Side-chain replacements in a minibinder against a Wolinella succinogenes esterase

The starting design is a 64-residue minibinder with three helices, modelled against an esterase from Wolinella succinogenes.

Starting binder: MSVEELLERAVAIIQSAYEGGELSPEEADAYLEYLERIAKRYKKKGFNGKEIYKKIIIFLLALQ

Target: MHFLYIHGFASSGESHKAKALKAGLAPYEVMTPTLSYVPSLAFQTLRQLVDESLAQKEELTLIGASLGGYYATQLSWLYNLKAILINPAITPYETLKLAIGEIINYSTKERFLWTHAHLEELKTLYTPHPDESKLLLLLQKGDELLNYLDALKRFPKAKNIIEEGGNHQFQGIERHIEMILHFAKGEDA

Computed backbone of the complex, before any changes:
């Protein structure tokens, strides 16, 4: 069993959540790539990693946070893979309009320009009809950036864990390591 | 959510990460210092509330 962690907007594979998942899921391998801010390049990188893992005949489960959850949803559909979605972005092409302009990624120190063209790229990655049986939602009602109800409306048939309180960062992801493993191993392909 | 509420949430997240050993004292101080500068700009006459709101949101996204 291998895992691919997909970080959110302006974050990195060296984030606190990425480190917590890598440590908690040991000894299973957890890939934590740092992705381009450009959606088409980020998704191309993810497809290459998935293609390589499947070519080696490894079992792969996706873990996506925020914007990474949006990417994970599309990869889950294209490759028929299980995905854990942590406070996932549902319509990032709308919610990331507020980020138009110069952005500083405090995790990587990169400065970049976020544009309407990037929002159009996100629209092309929308998954019209995902297989919700492959999805596990980890949601915190206290998410100050994204409304957890949007995820429930988007994925009404997906399994979910909903915690009272919390935040967008999903501090305390360690509490769910056993459920993540159980979901990843729970059904044969 | 108001700018004040977002600033309070950002401070709490930094403090929790520091107490949990995820941030060094120097890193935590740097982040808190940045938030103090944002709070000072928010209180200034003629500030752009939309720009301040955006800065806090991007900061919170980066803490993932």
């Amino acid at each position: 069993m291998h895992f691919l962690y997909i970080h959110g907007f302006a974050s990195s594979g060296e984030s606190h959540k990425a480190k917590a998942l890598k440590a908690g899921l040991a000894p299973y391998e957890v890939m934590t790539p740092t992705l381009s801010y450009v959606p088409s390049l980020a998704f191309q990188t993810l497809r290459q990693l998935v293609d390589e893992s499947l070519a080696q005949k490894e079992e792969l489960t996706l873990i996506g946070a925020s914007l990474g959850g949006y990417y994970a949803t599309q990869l889950s559909w294209l490759y028929n893979l299980k995905a854990i979605l942590i406070n996932p972005a549902i319509t990032p092409y709308e919610t990331l309009k507020l980020a138009i302009g110069e952005i500083i990624n405090y995790s990587t120190k990169e400065r970049f320009l976020w544009t309407h063209a990037h929002l159009e790229e996100l629209k092309t990655l929308y998954t019209p009809h995902p297989d919700e049986s492959k999805l596990l939602l980890l949601l915190q009602k206290g998410d100050e950036l994204l409304n957890y109800l949007d995820a429930l409306k988007r994925f009404p048939k997906a399994k979910n864990i909903i915690e009272e309180g919390g935040n967008h960062q999903f501090q305390g992801i360690e509490r769910h390591i056993e459920m993540i493993l159980h979901f990843a191993k729970g059904e044969d392909a | 959510m108001s700018v004040e509420e977002l600033l309070e949430r950002a401070v709490a997240i930094i403090q929790s990460a520091y107490e949990g050993g995820e941030l060094s004292p120097e890193e935590a101080d740097a982040y808190l210092e940045y938030l103090e500068r944002i709070a000072k700009r928010y209180k200034k006459k003629g500030f752009n509330g939309k720009e301040i709101y955006k800065k806090i949101i991007i900061f919170l996204l980066a803490l993932q």

The binder's third helix lies across the target's Phe9, Leu98, Ile103 and Leu145. Its first helix meets the target's Glu144, Asn167 and Gln171, and its second reaches the target's Tyr106. All structures and effects here come from computer prediction, not from measurement. Each mutant is compared with the baseline, the best design up to that point. Replaced residues always belong to the binder, and the partners they touch belong to the target.

1. What comes of phenylalanine in place of Ile58 and tyrosine in place of Ala62, third-helix residues that touch Ile103 and Tyr106 respectively? The pair is predicted to destabilize the complex, and the mutant cannot be placed reliably. The rings may crowd the interface, but neither can be blamed individually.

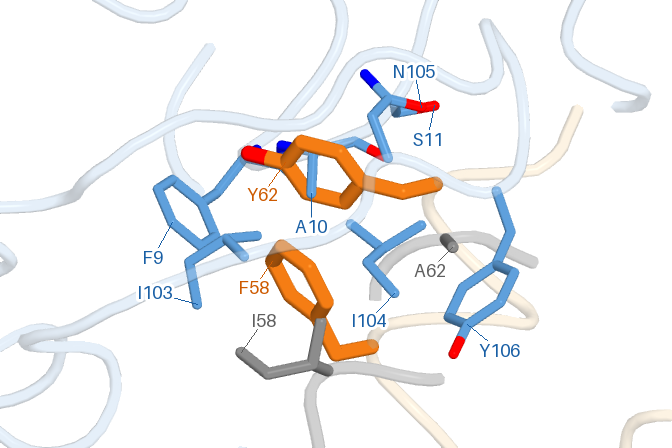
Phe58 and Tyr62 overlaid on the baseline pose near the target's Ile103 and Tyr106, with old side chains gray, new ones orange and target residues blue. Here and below, any dashes link polar atoms that lie close in one sampled model; some don't hold up in repeat predictions, and the text doesn't count them.

2. How does phenylalanine fare in place of Met1, which rests against Glu144? Predicted binding hardly changes. The ring keeps that contact, and the binder's Gln64 gains one with Ser11. A chain end can probably accommodate either side chain.

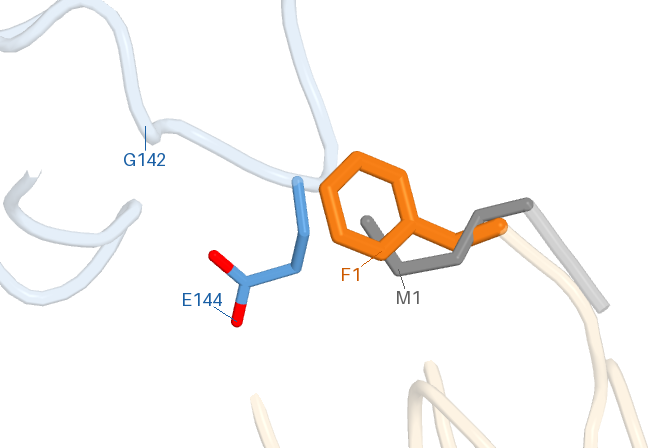
Phenylalanine in place of Met1, beside the target's Gly142 and Glu144.

3. Loop residue Glu22 touches His16 and lies near Glu174, while Leu61 in the third helix touches Phe9 and Leu145. What if serine replaces Glu22 and lysine replaces Leu61? The calculation disfavors the mutant and leaves its position uncertain. A charge among hydrophobic partners is plausibly costly, though losing the glutamate may also matter.

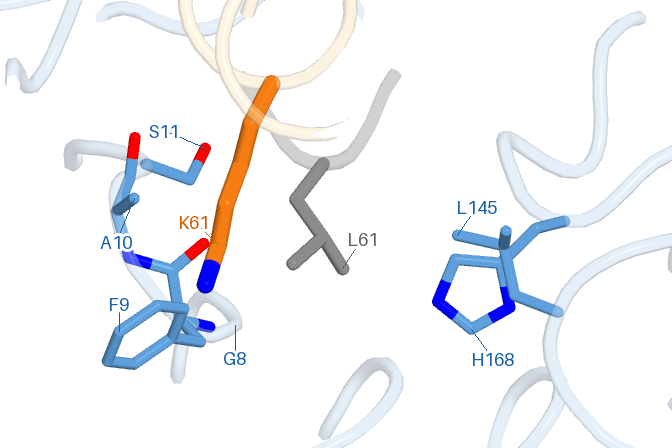
Lysine in place of Leu61, overlaid on the baseline pose near the target's Phe9 and Leu145.

4. Leu60 lies against Glu144 and Leu145, and its backbone hydrogen-bonds to Gln169. What does tyrosine do in its place? The modelled interaction gets weaker, and no dependable binding arrangement emerges. The longer, rigid side chain may not fit the leucine's space.

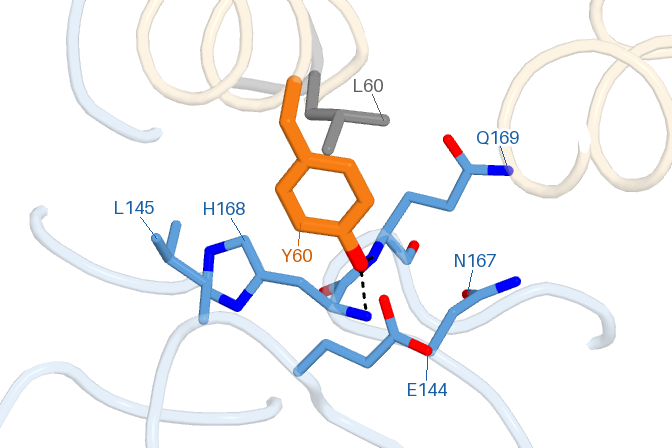
Tyrosine in place of Leu60, near the target's Glu144, Leu145 and Gln169.

5. What about methionine in place of Phe47, a loop residue without lasting target contact, and arginine in place of Lys54, which touches Ala99 and hydrogen-bonds to the backbone of Ile100? Together they are predicted to boost binding, and both enter the baseline. Arg54 bonds to the backbone of Leu98, Ala99, Ile100 and Glu102, and the binder's Ser16 gains a hydrogen bond to Gln171. Met47 stays off the interface. Arginine's broad array of donors suits exposed carbonyls, making it the likelier contributor, although it is not tested alone.

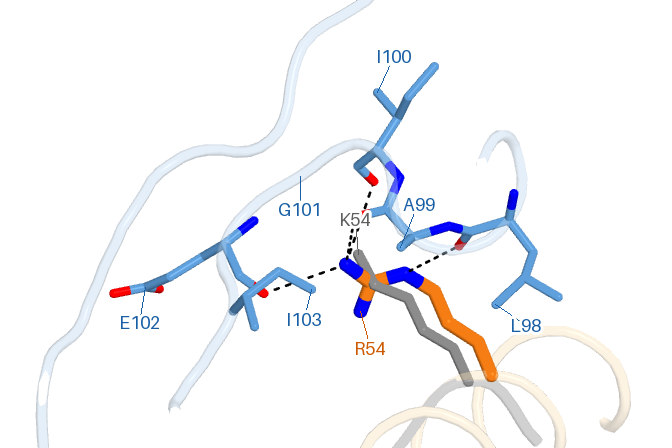
Arginine in place of Lys54, beside the target's stretch from Leu98 to Ile103.

6. The terminal Gln64 now touches Gly8 and hydrogen-bonds to His168 and, through its backbone, to Ser11. What is the effect of alanine in its place? The calculation favors it, and it is carried forward. Ala64 rests against His168 without those hydrogen bonds. The contacts do not explain the gain, though a small residue may sit more easily here.

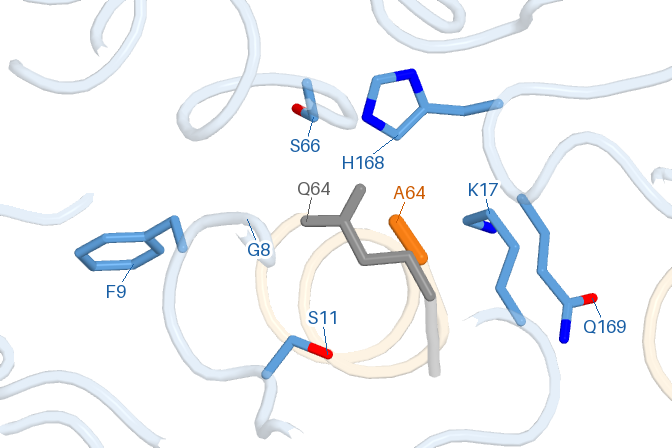
Alanine in place of Gln64, among the target's Gly8, Ser11 and His168.

7. How does histidine perform in place of Tyr34, the second-helix residue lying against Tyr106? Predicted binding is greatly diminished. His34 keeps the contact and even adds a hydrogen bond to Tyr106, while the binder's Ser16 loses its bond to Gln171. A smaller, more polar ring probably covers the target's tyrosine less well.

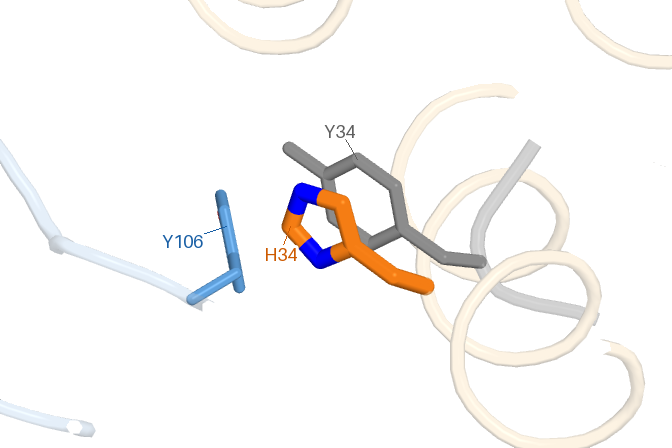
Histidine in place of Tyr34, next to the target's Tyr106.

8. First-helix Ile13 touches Glu144 and Asn167, with a backbone hydrogen bond to Gln171, and Ala62 now touches Ala10. What follows from valine in place of Ile13 and leucine in place of Ala62? The modelled interaction is about as strong as before, so the baseline stands. Val13 keeps the backbone bond and trades Glu144 for Gln169, Leu62 adds Tyr106, and the binder's Arg9 loses its bond to Gly166. Small gains and losses may cancel.

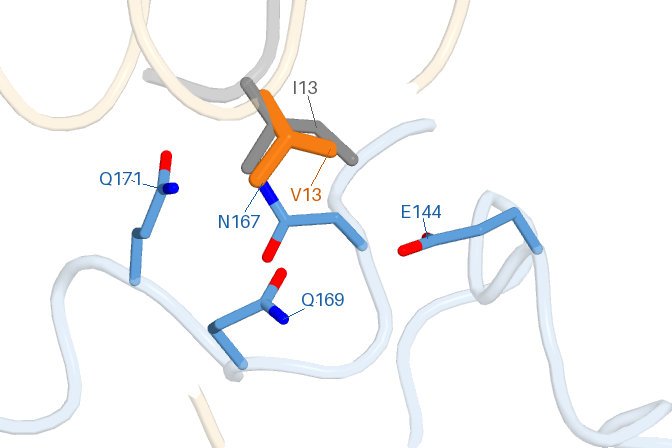
Valine in place of Ile13, near the target's Glu144, Asn167, Gln169 and Gln171.

9. Ala17 in the first helix only grazes Gln171, and Gly21 in the following loop only grazes His16. What happens with aspartate in place of Ala17 and phenylalanine in place of Gly21? The complex is predicted to be strongly destabilized. Asp17 hydrogen-bonds to Gln171, but Phe21 finds no regular partner, and the binder's Glu22 loses its hold on Gln171 and Gly172. Either replacement could be disturbing the loop.

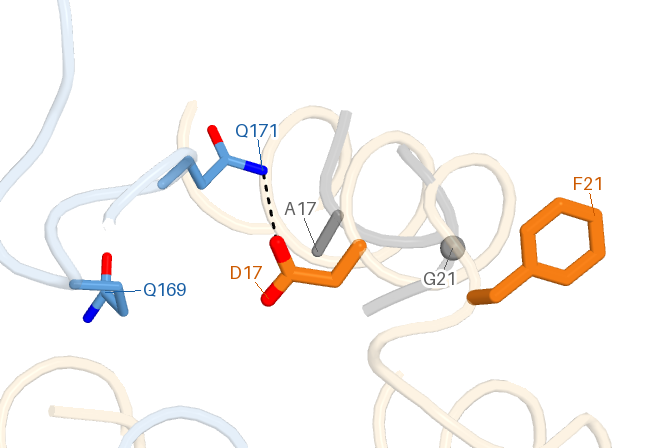
Asp17 and Phe21, shown with the target's Gln169 and Gln171.

10. Glu22 touches His16 and Gln171 and hydrogen-bonds to the backbone of Gly172, but sits near the similarly charged Glu174. How does glutamine do in its place? It is predicted to diminish binding. Gln22 retains only His16, and the binder's Ser16 lets go of Gln171. The carboxylate's bond to the backbone seems worth more than relief from repulsion.

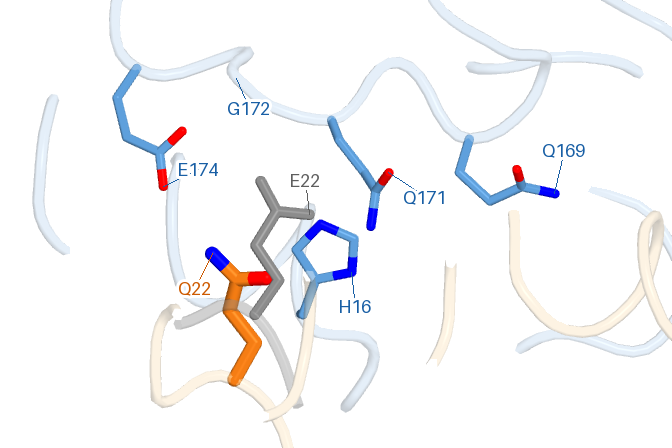
Glutamine in place of Glu22, near the target's His16, Gln171, Gly172 and Glu174.

11. What results from methionine in place of Arg54, which bonds to the backbone from Leu98 to Glu102, and valine in place of Ala62, which touches Ala10? The calculation heavily disfavors the pair and gives no trustworthy placement. Methionine's side chain cannot donate arginine's hydrogen bonds, a likely cause, but valine's branching may also suit the helix poorly.

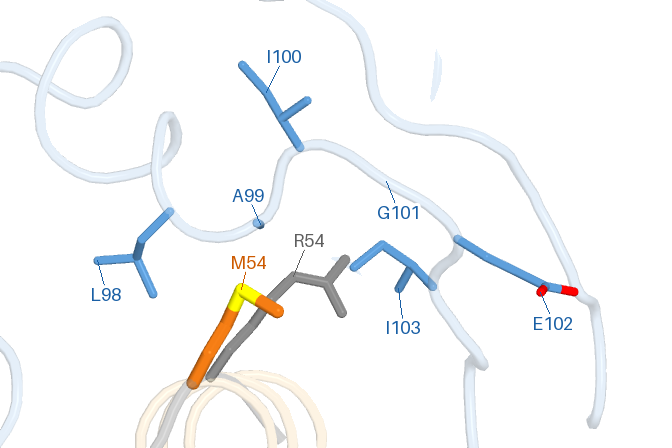
Methionine in place of Arg54, alongside the target's Leu98, Ala99, Ile100 and Glu102.

12. Suppose serine replaces Glu22, the partner of His16, Gln171 and Gly172, and glutamate replaces Tyr31, which brushes Ser107 from the second helix: what then? The modelled interaction weakens. Ser22 keeps only His16, and Glu31 meets Tyr106. Elsewhere, the binder's Glu27 gains a salt bridge with Lys19, but its Ile13 and Ser16 lose Asn167 and Gln171 respectively. The resemblance to the glutamine mutant points to position 22, without clearing Glu31.

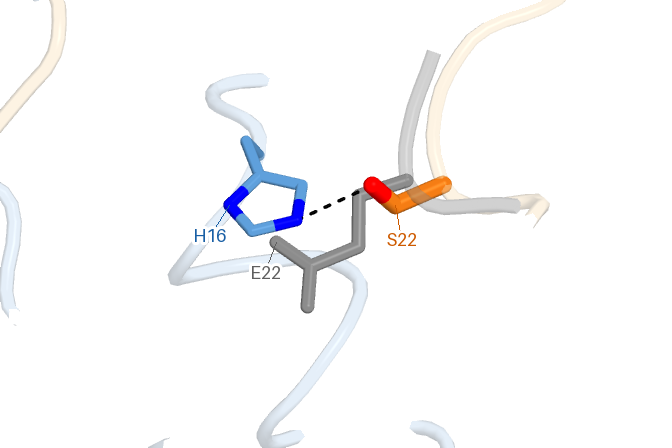
Serine in place of Glu22 near the target's His16, with the baseline binder overlaid on the mutant's pose.

13. What does tyrosine bring in place of Leu63, which touches Gln169 from the end of the third helix? The replacement is predicted to destabilize the complex. Tyr63 still meets Gln169, but the binder's Ile13 leaves Asn167 and its Ser16 leaves Gln171. The bulkier ring may nudge the first helix away.

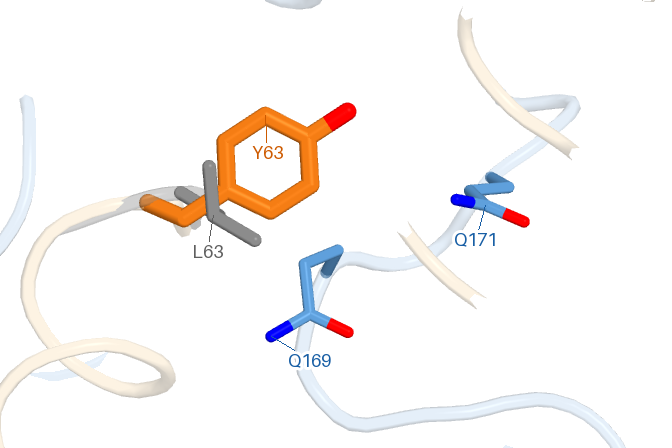
Tyrosine in place of Leu63, beside the target's Gln169 and Gln171.

14. How does glutamate fare in place of Ala62, whose partner is Ala10? Predicted binding gets a boost, and this mutant becomes the baseline. Glu62 touches Ala10, Asn105 and Tyr106, and hydrogen-bonds to the backbones of Tyr106 and Ser107 and to the Ser107 side chain. Its own backbone bonds to Ser11. The backbone of the binder's Ala30 also bonds to Tyr106, while its Arg9 loses a salt bridge with Glu144. The target's loop apparently offers donors that suit a carboxylate, which alanine, valine and leucine side chains cannot use.

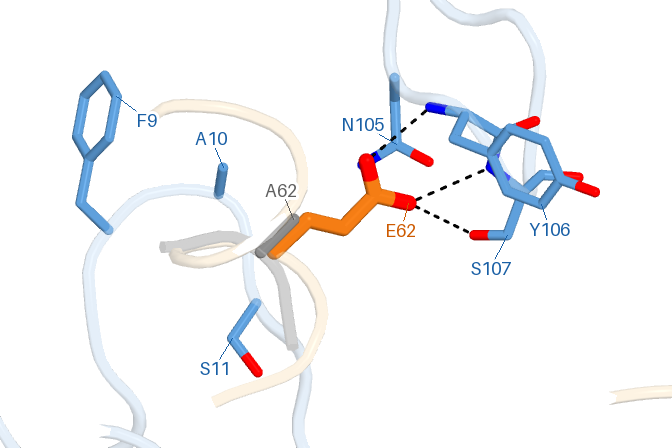
Glutamate in place of Ala62, among the target's Ala10, Ser11, Asn105, Tyr106 and Ser107.

15. Gly20, at the end of the first helix, has no consistent partner. What would lysine do there? The calculation is essentially indifferent, and glycine stays. Lys20 comes near the positive Arg175, but a flexible surface side chain can probably tolerate this.

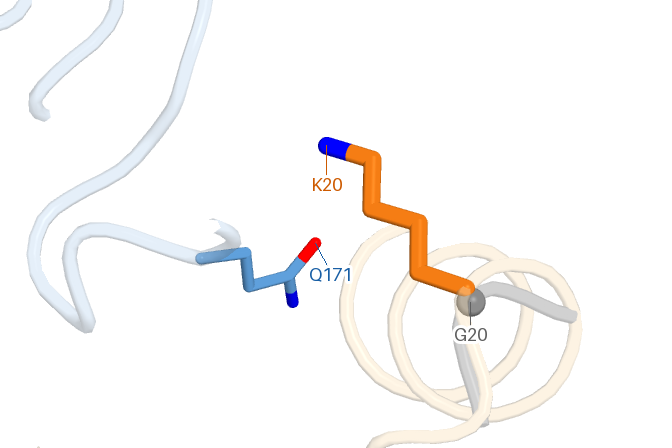
Lysine in place of Gly20, shown with the target's Gln171.

16. First-helix Arg9 touches Glu144 and hydrogen-bonds to the backbones of Gly142 and Gly166. What is the effect of serine in its place? Predicted stability stays about level, and the baseline is kept. Ser9 only skims Glu144, while the binder's Leu61 gains contact with Phe9 and its Leu63 backbone bonds to Gln169. These gains may compensate, or the arginine's bonds may be worth little.

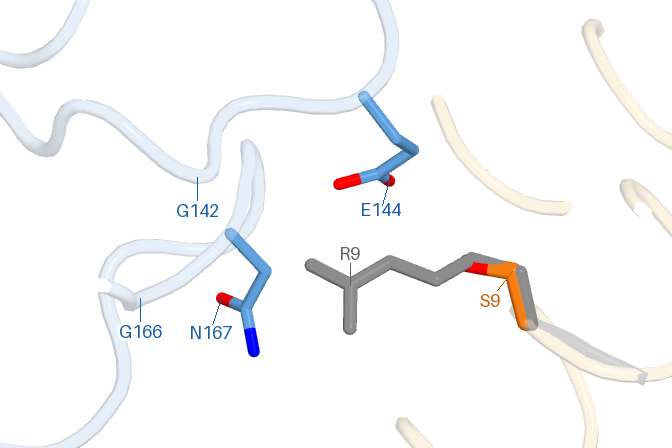
Serine in place of Arg9, near the target's Gly142, Glu144 and Gly166.

17. What about threonine in place of Ile13, which meets Glu144, Asn167 and Gln171, with aspartate in place of Glu36, which lies off the interface? No appreciable change in binding is predicted, so neither is adopted. Thr13 keeps only the backbone bond to Gln171, and Asp36 finds no partner. The binder's Leu60 and Leu63 gain Glu144 and Gln169 respectively, while its Ala64 loses Gln169. As with valine, the backbone bond survives, suggesting that this side chain is secondary.

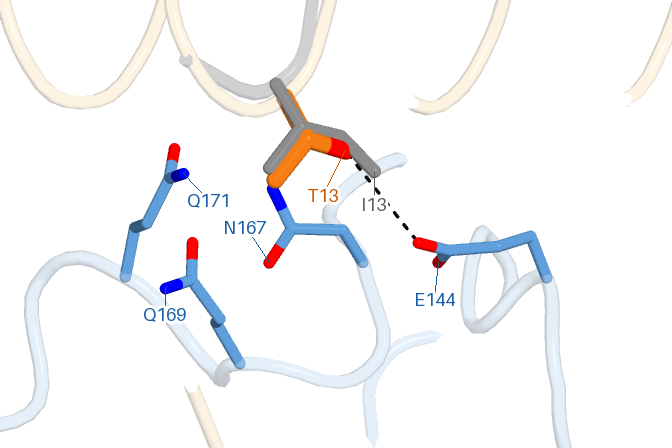
Threonine in place of Ile13, near the target's Glu144, Asn167 and Gln171.

The best design is mutant 14, carrying Met47, Arg54, Glu62 and Ala64. Its interface is modelled with confidence, and it is predicted to bind far better than the starting design.

Final binder: MSVEELLERAVAIIQSAYEGGELSPEEADAYLEYLERIAKRYKKKGMNGKEIYRKIIIFLLELA

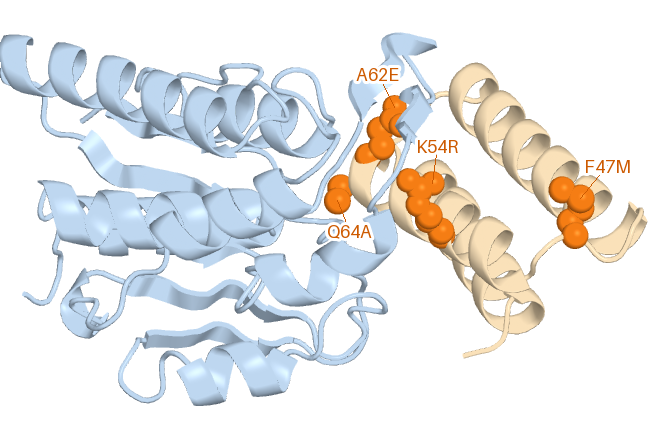
The final complex, with the target pale blue, the binder pale orange and side chains that differ from the start as orange spheres.

For this target, the predictions favor a hydrophobic third-helix face flanked by side chains that hydrogen-bond to the target's backbone. The binder's Ile57, Ile58, Leu60 and Leu61 cover the target's Leu98, Ile103 and Leu145. On the binder, position 54 appears to want arginine's donors for the target's Leu98 to Glu102 stretch, and position 62 a glutamate for the target's Tyr106 and Ser107. Tyrosine is preferred over histidine at 34, glutamate at 22 despite the nearby negative charge, and alanine over glutamine at 64. Binder positions 1, 9, 13 and 20 seem tolerant.

The calculations argue against tyrosine at binder positions 60 and 63. Less certainly, since these come from paired replacements, they discourage aromatic rings at 58 and 62, lysine at 61, methionine at 54, and aspartate at 17 with phenylalanine at 21. An added hydrogen bond is not enough to improve predicted binding, especially when the binder's grip around the target's Gln171 loosens at the same time.